Nanobody design against an Actinomycetes helix-turn-helix protein

The target is a helix-turn-helix domain-containing protein from Actinomycetes, or possibly one domain of it.

Target sequence: MTTAMEGLLAEVRRARELTTGPTAREIRRAAGLTQERLAAALGVDRTTLARWEAGTSRPRPAELATWVDLLDALRQEVA

Starting nanobody (VHH): QVQLVESGGGLVQAGGSLRLSCAASGFTVSTNIMAWYRQAPGKEREWVAAIHPGGGDTRYADSVKGRFTISRDNAKNTVYLQMNSLKPEDTAVYYCNVLDKLSRYRFAMYWGQGTQVTVSA

Predicted starting complex, target first:
Amino acid sequence: MTTAMEGLLAEVRRARELTTGPTAREIRRAAGLTQERLAAALGVDRTTLARWEAGTSRPRPAELATWVDLLDALRQEVA
Amino acid sequence: QVQLVESGGGLVQAGGSLRLSCAASGFTVSTNIMAWYRQAPGKEREWVAAIHPGGGDTRYADSVKGRFTISRDNAKNTVYLQMNSLKPEDTAVYYCNVLDKLSRYRFAMYWGQGTQVTVSA
């Protein structure tokens, strides 16, 4: 497996880790953020973020990238 | 230095239209999430619309869907909000906003000074 392939797998795992199950909601709540405030920062309405957290809809690719980066930053702040 | 300058507000009768502009400097509008918010007297500031980096996908608050359109002109580094079928409840100060990515794990939000929109019955 090449170093480039290892990087791609790591990014896929990072996204899955942060956005699967209750993890995204738990990180947001630990950071003290409402759905409304985080959704606004992500450029979506609160209901859209609620669906993402519940797993009943999926972000568009650019939205997913931003959400994962913000969740990771928030996780590091609360650790 | 990040700056956002809104313009285009004014007084308009219900059913009318306005186009707001947000001239940006110190960053590139096409590589950041750009948004419009509004704040009515005595109410909390609320998100209205956003335009996303790259292909320019858009999102809208339910209260403005079908009436408002966010867009950008990358050559002018400017974001617009076209507001049609205006209602008195759209009366507010409208603010431009950017979510600026400073590094992989650092983000900042910057705000303009706002432009007043007043919709008379």

The site mainly covers target Ala40 to Asp45, where a helix runs into a loop, along with loop residue Arg60 and a helical face from Ala62 to Gln76. Numbering is sequential along each chain and follows no antibody scheme. All structures and binding effects here are computed, not measured in a laboratory. Each trial edits the best design so far, initially the starting nanobody.

Trial 1 makes D57P in CDR2, where the binder's aspartate rests against target Arg60. The edit is predicted to weaken binding greatly. No reliable complex emerges, perhaps because proline restricts the loop and removes a negative charge beside the arginine.

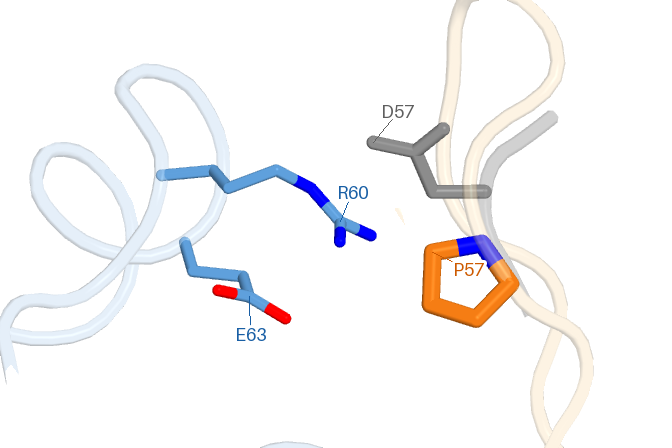
D57P near target Arg60 and Glu63, with the old side chain gray, the new one orange and target residues blue. The close-ups each come from a single predicted structure, whose polar contacts are dashed; some don't hold up in repeat predictions, and the text doesn't count them.

Trial 2, R59K, replaces a CDR2 arginine that touches target Gly43 and Val44 and forms a salt bridge with Glu63, close to the like charge of Arg60. It comes out behind in the prediction. Lysine keeps only the Gly43 contact, and binder Asp57 loses touch with target Arg60. Positive charge alone seems insufficient without arginine's reach and broad tip.

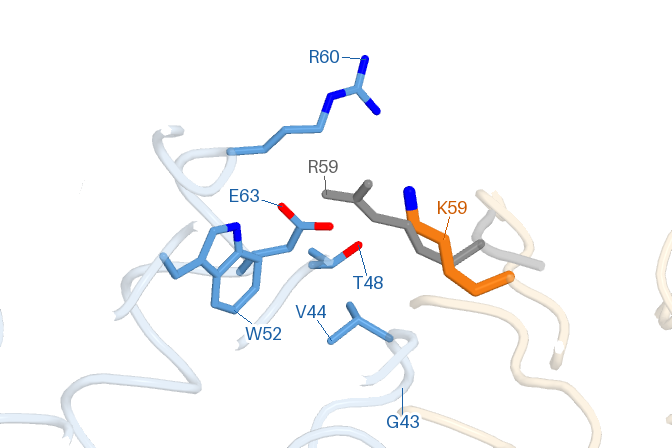
R59K with target Gly43, Val44, Arg60 and Glu63.

In trial 3, H52R changes the CDR2 histidine that hydrogen-bonds to the backbone of target Gly43 and lies against Glu63. The variant is much less likely to bind, by the model. Its placement is uncertain, and arginine may be too long to reproduce that hydrogen bond.

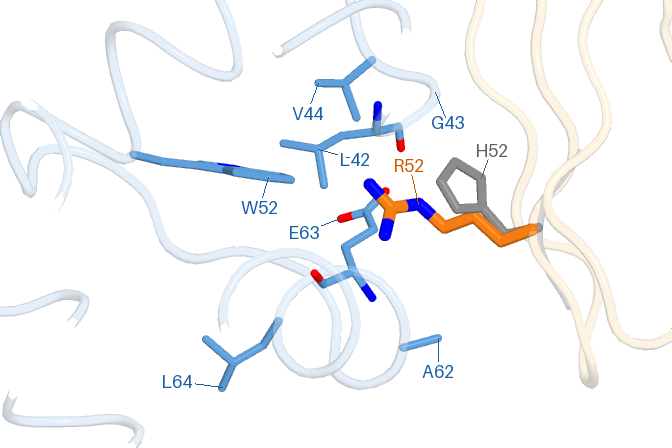
H52R overlaid on the earlier pose, near target Gly43 and Glu63.

Trial 4 makes F107L in CDR3, whose phenylalanine sits against target Asp69 and Leu70. The result is far inferior by the score. The model finds no convincing arrangement, possibly because leucine covers less of the helix than a flat ring does.

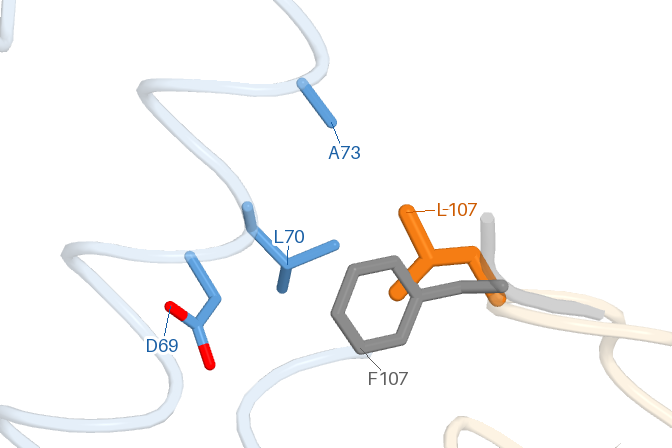
F107L overlaid on the earlier pose, near target Asp69, Leu70 and Ala73.

Trial 5, F107I, exchanges the same ring, beside target Asp69 and Leu70, for isoleucine. This is predicted to be strongly deleterious. The complex is again unresolved, suggesting that hydrophobicity cannot substitute for the ring's shape.

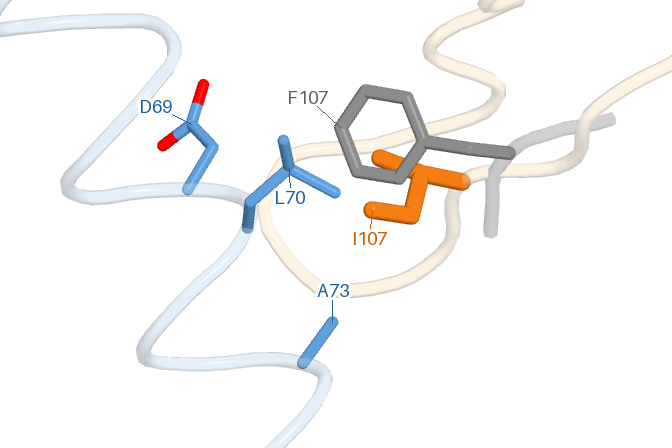
F107I with target Asp69, Leu70 and Ala73.

Trial 6 applies R59T to the binder arginine that meets target Gly43, Val44 and Glu63. It comes out far behind in the prediction, with no dependable structure of the complex. Threonine is short and uncharged, so loss of the salt bridge is a likely cause.

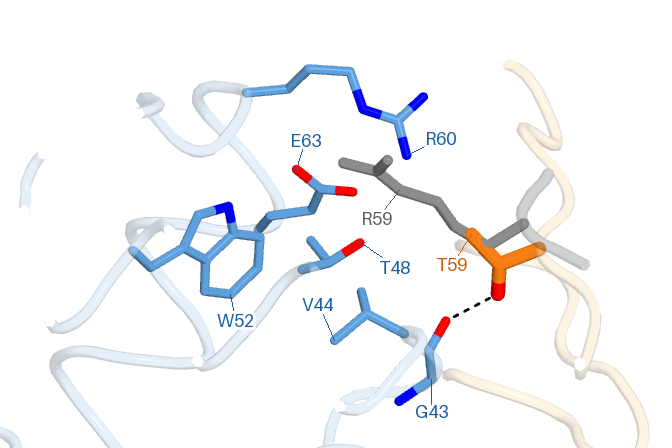
R59T with target Gly43, Val44, Arg60 and Glu63.

Trial 7, H52L, replaces the histidine bonded to the backbone of target Gly43. It is predicted to weaken binding sharply, and the binder cannot be placed reliably. Leucine's side chain cannot hydrogen-bond; together with H52R, this suggests a need for a compact polar ring.

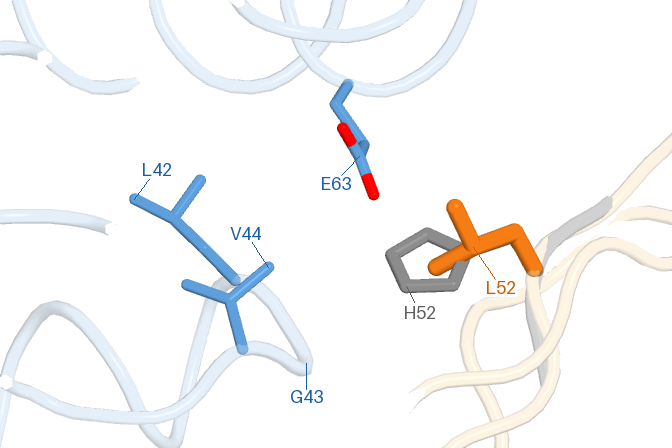
H52L overlaid on the earlier pose, near target Gly43 and Glu63.

In trial 8, Y105I changes a CDR3 tyrosine lying along target Asp72 and Gln76. By the model, this variant is far less likely to bind. Its contacts are uncertain, but isoleucine plausibly suits these polar neighbors less well than a long ring with a hydroxyl.

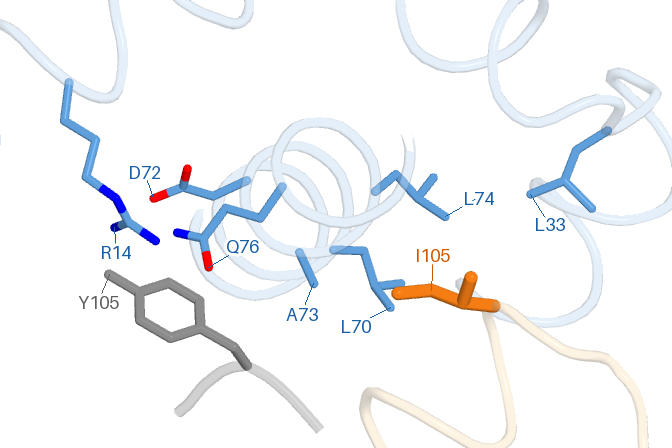
Y105I overlaid on the earlier pose, near target Asp72, Ala73 and Gln76.

Trial 9 makes L99R at a CDR3 leucine that only grazes target Ala41, Thr66 and Leu70. The edit is predicted to be highly deleterious. No clear binding mode remains, perhaps because a large charged group is forced into mostly nonpolar surroundings.

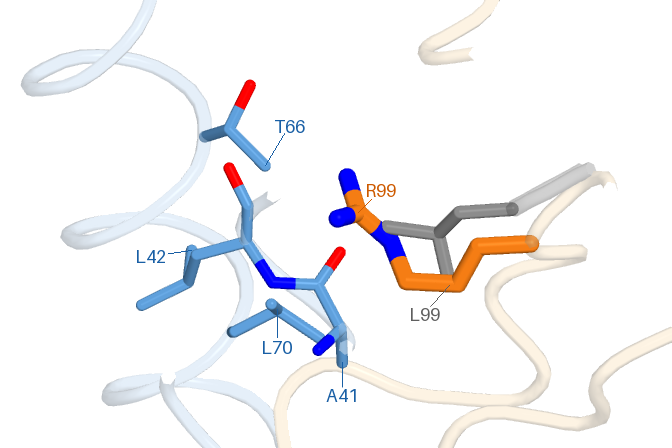
L99R overlaid on the earlier pose, near target Ala41, Leu42, Thr66 and Leu70.

Trial 10, F107G, puts glycine in place of the ring against target Asp69 and Leu70. The variant is far inferior by the score and has no trustworthy placement. Glycine offers no side chain to pack and may also loosen CDR3.

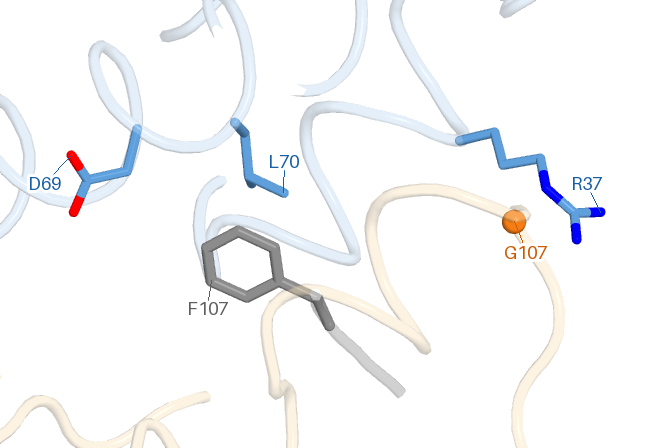
F107G overlaid on the earlier pose, near target Arg37, Asp69 and Leu70.

Trial 11 makes D57W at the aspartate touching target Arg60. It falls far behind in the prediction, leaving the interface undefined. Tryptophan, like proline, removes the negative charge, so a small acidic residue may be preferred here.

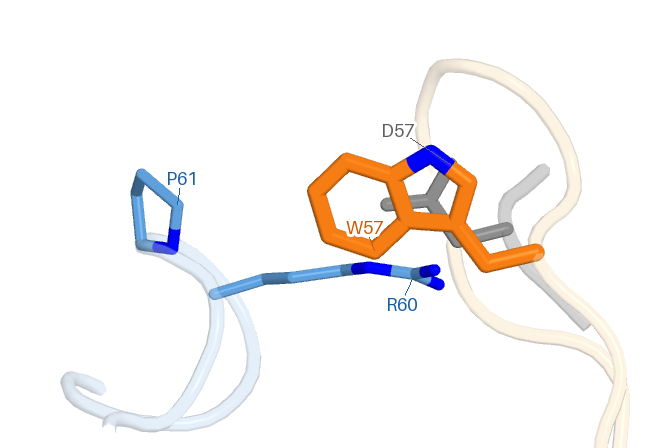
D57W with target Arg60 and Pro61.

Trial 12, D100A, changes a CDR3 aspartate that has no consistent contact with the target. The edit is predicted to strengthen binding and is carried forward. Alanine makes no lasting contact either, so direct contacts do not explain the gain. An effect on the loop's shape or charge is possible.

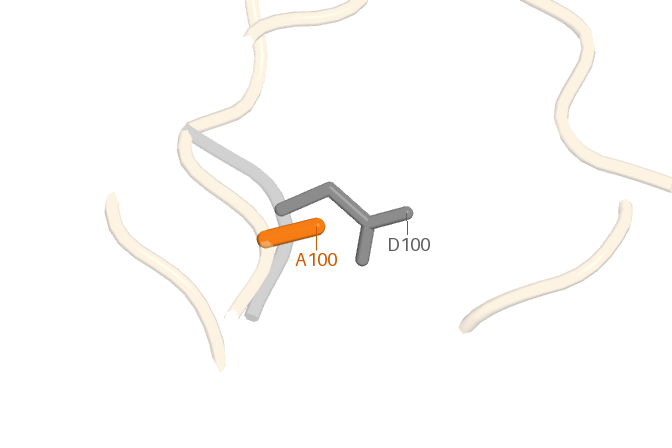
D100A, with no target residue near enough to draw.

Trial 13 adds M109E to the design carrying Ala100, replacing a CDR3 methionine that touches target Ala41. It is predicted to be about neutral and is not kept. Glutamate trades that contact for a salt bridge with target Arg37, and the two effects may roughly cancel.

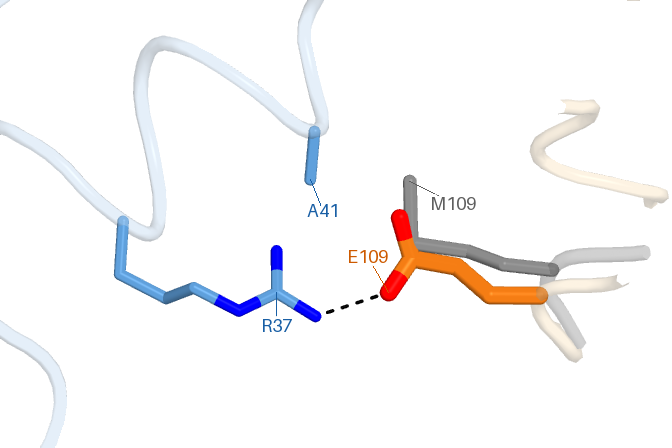
M109E with target Arg37 and Ala41.

In trial 14, Y105E replaces the tyrosine along target Asp72 and Gln76. The variant is less likely to bind, by the model, than the best design so far. The ring's contacts vanish and glutamate sits near target Asp72. Lost packing probably matters, as with isoleucine, and like charges may add repulsion.

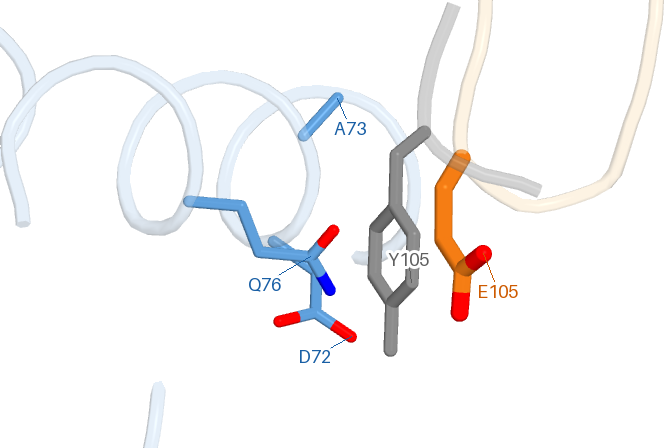
Y105E with target Asp72, Ala73 and Gln76.

Trial 15 repeats F107L in the Ala100 design, where the ring reaches target Ala73 as well as Asp69 and Leu70. It is predicted to weaken binding. Leucine retains the latter two contacts but misses Ala73, supporting the idea that the ring's breadth matters.

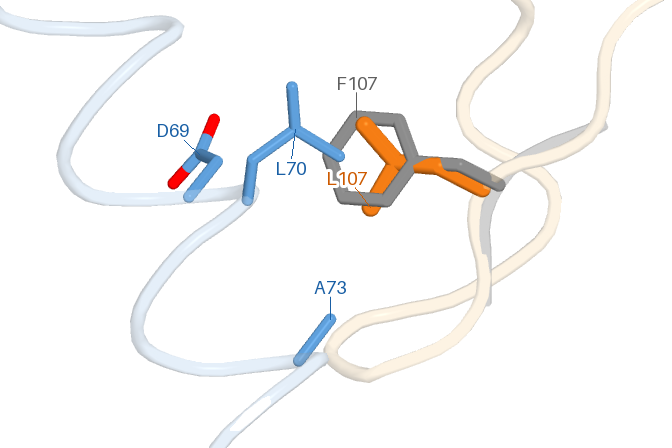
F107L with target Asp69, Leu70 and Ala73.

Trial 16 makes M109W at the methionine against target Ala41. By the score, it is far inferior. Tryptophan still touches Ala41, so the contacts leave the drop unexplained. Its rigid bulk may fit less easily than flexible methionine or glutamate.

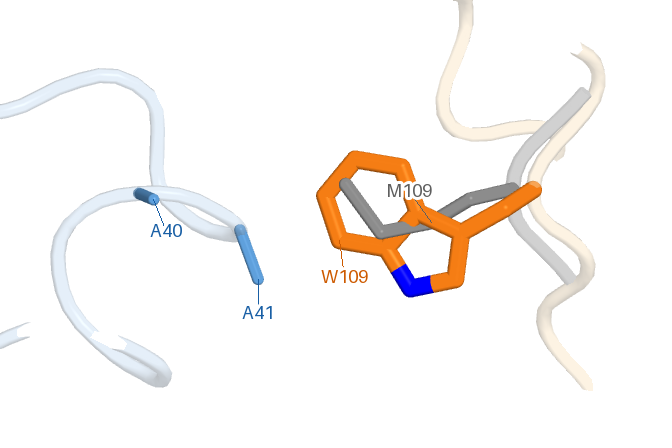
M109W with target Ala40 and Ala41.

Trial 17 repeats L99R in the Ala100 design, where the leucine lightly brushes target Ala41 and Thr66. It comes out far behind in the prediction. The model again cannot settle on a complex, consistent with little tolerance for arginine's size or charge.

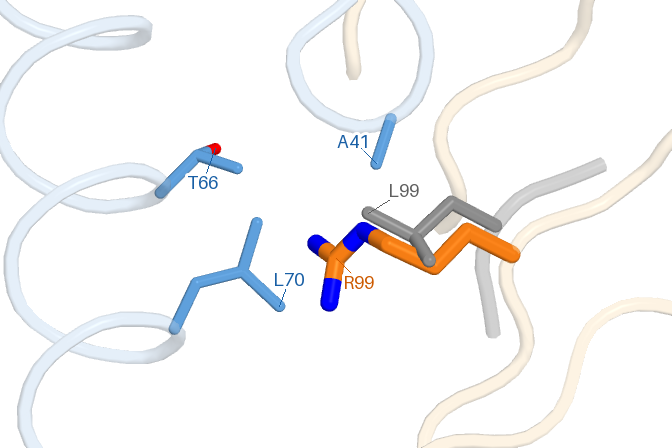
L99R with target Ala41, Thr66 and Leu70.

Trial 18, A100L, changes the CDR3 alanine that has no regular partner on the target. The edit is predicted to be beneficial and is carried forward. Leucine also lacks a steady partner, so the contacts give no explanation. The order of aspartate, alanine and leucine suggests that a more hydrophobic side chain may help organize the loop.

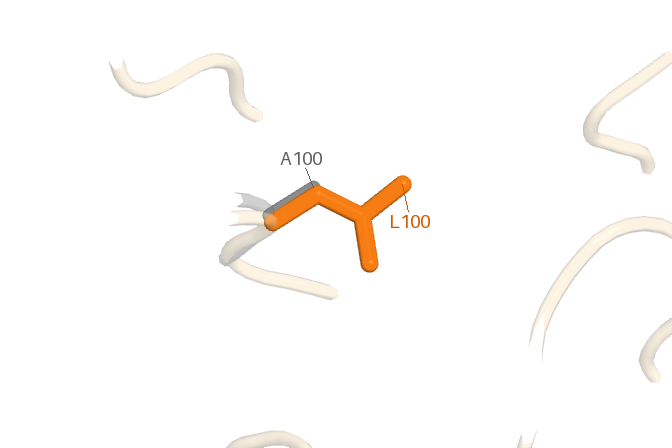
A100L, with no target residue near enough to draw.

Trial 19 adds A50Q to the Leu100 design, at a CDR2 alanine resting on target Gly43. The variant is much less likely to bind, by the model. No credible complex forms, probably because glutamine needs more room than this close approach allows.

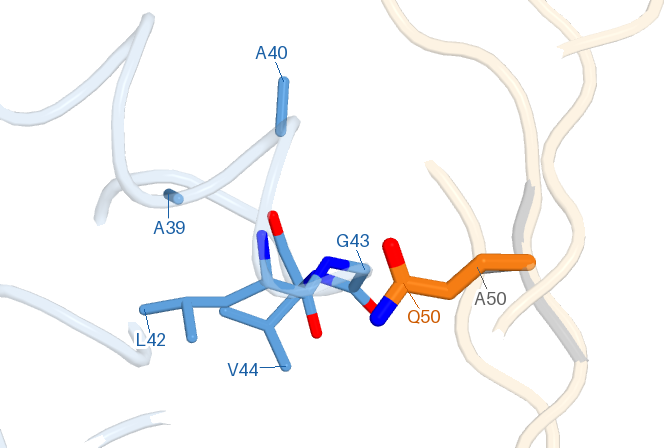
A50Q overlaid on the earlier pose, near target Leu42, Gly43 and Val44.

The best design overall comes from trial 18. It differs from the start only by D100L and is predicted to bind far better, with a confidently modelled interface.

Final sequence: QVQLVESGGGLVQAGGSLRLSCAASGFTVSTNIMAWYRQAPGKEREWVAAIHPGGGDTRYADSVKGRFTISRDNAKNTVYLQMNSLKPEDTAVYYCNVLLKLSRYRFAMYWGQGTQVTVSA

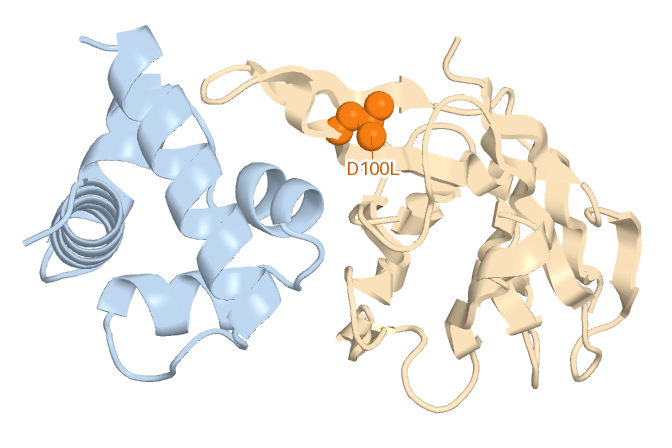
The final complex, with the target pale blue, the binder pale orange and the D100L side chain as orange spheres.

The predictions favor a binder that fits closely around the target's Gly43 loop. In CDR2, that means a small Ala50, a His52 that hydrogen-bonds to the target backbone, an acidic Asp57 beside target Arg60, and an Arg59 that reaches target Glu63. Binder Ile33, Tyr37 and Trp47 also cover this region, and binder Lys101 pairs with target Asp69, though no trial tests these four.

Along the target helix from Asp69 to Gln76, the predictions favor the aromatic rings of binder Tyr105 and Phe107, with leucine at binder position 100 apparently helping indirectly. Binder position 109 accepts methionine or glutamate. The predictions disfavor replacing either ring with a nonaromatic residue, placing an acid beside target Asp72, altering the CDR2 contacts above, or introducing arginine at binder position 99 or tryptophan at 109.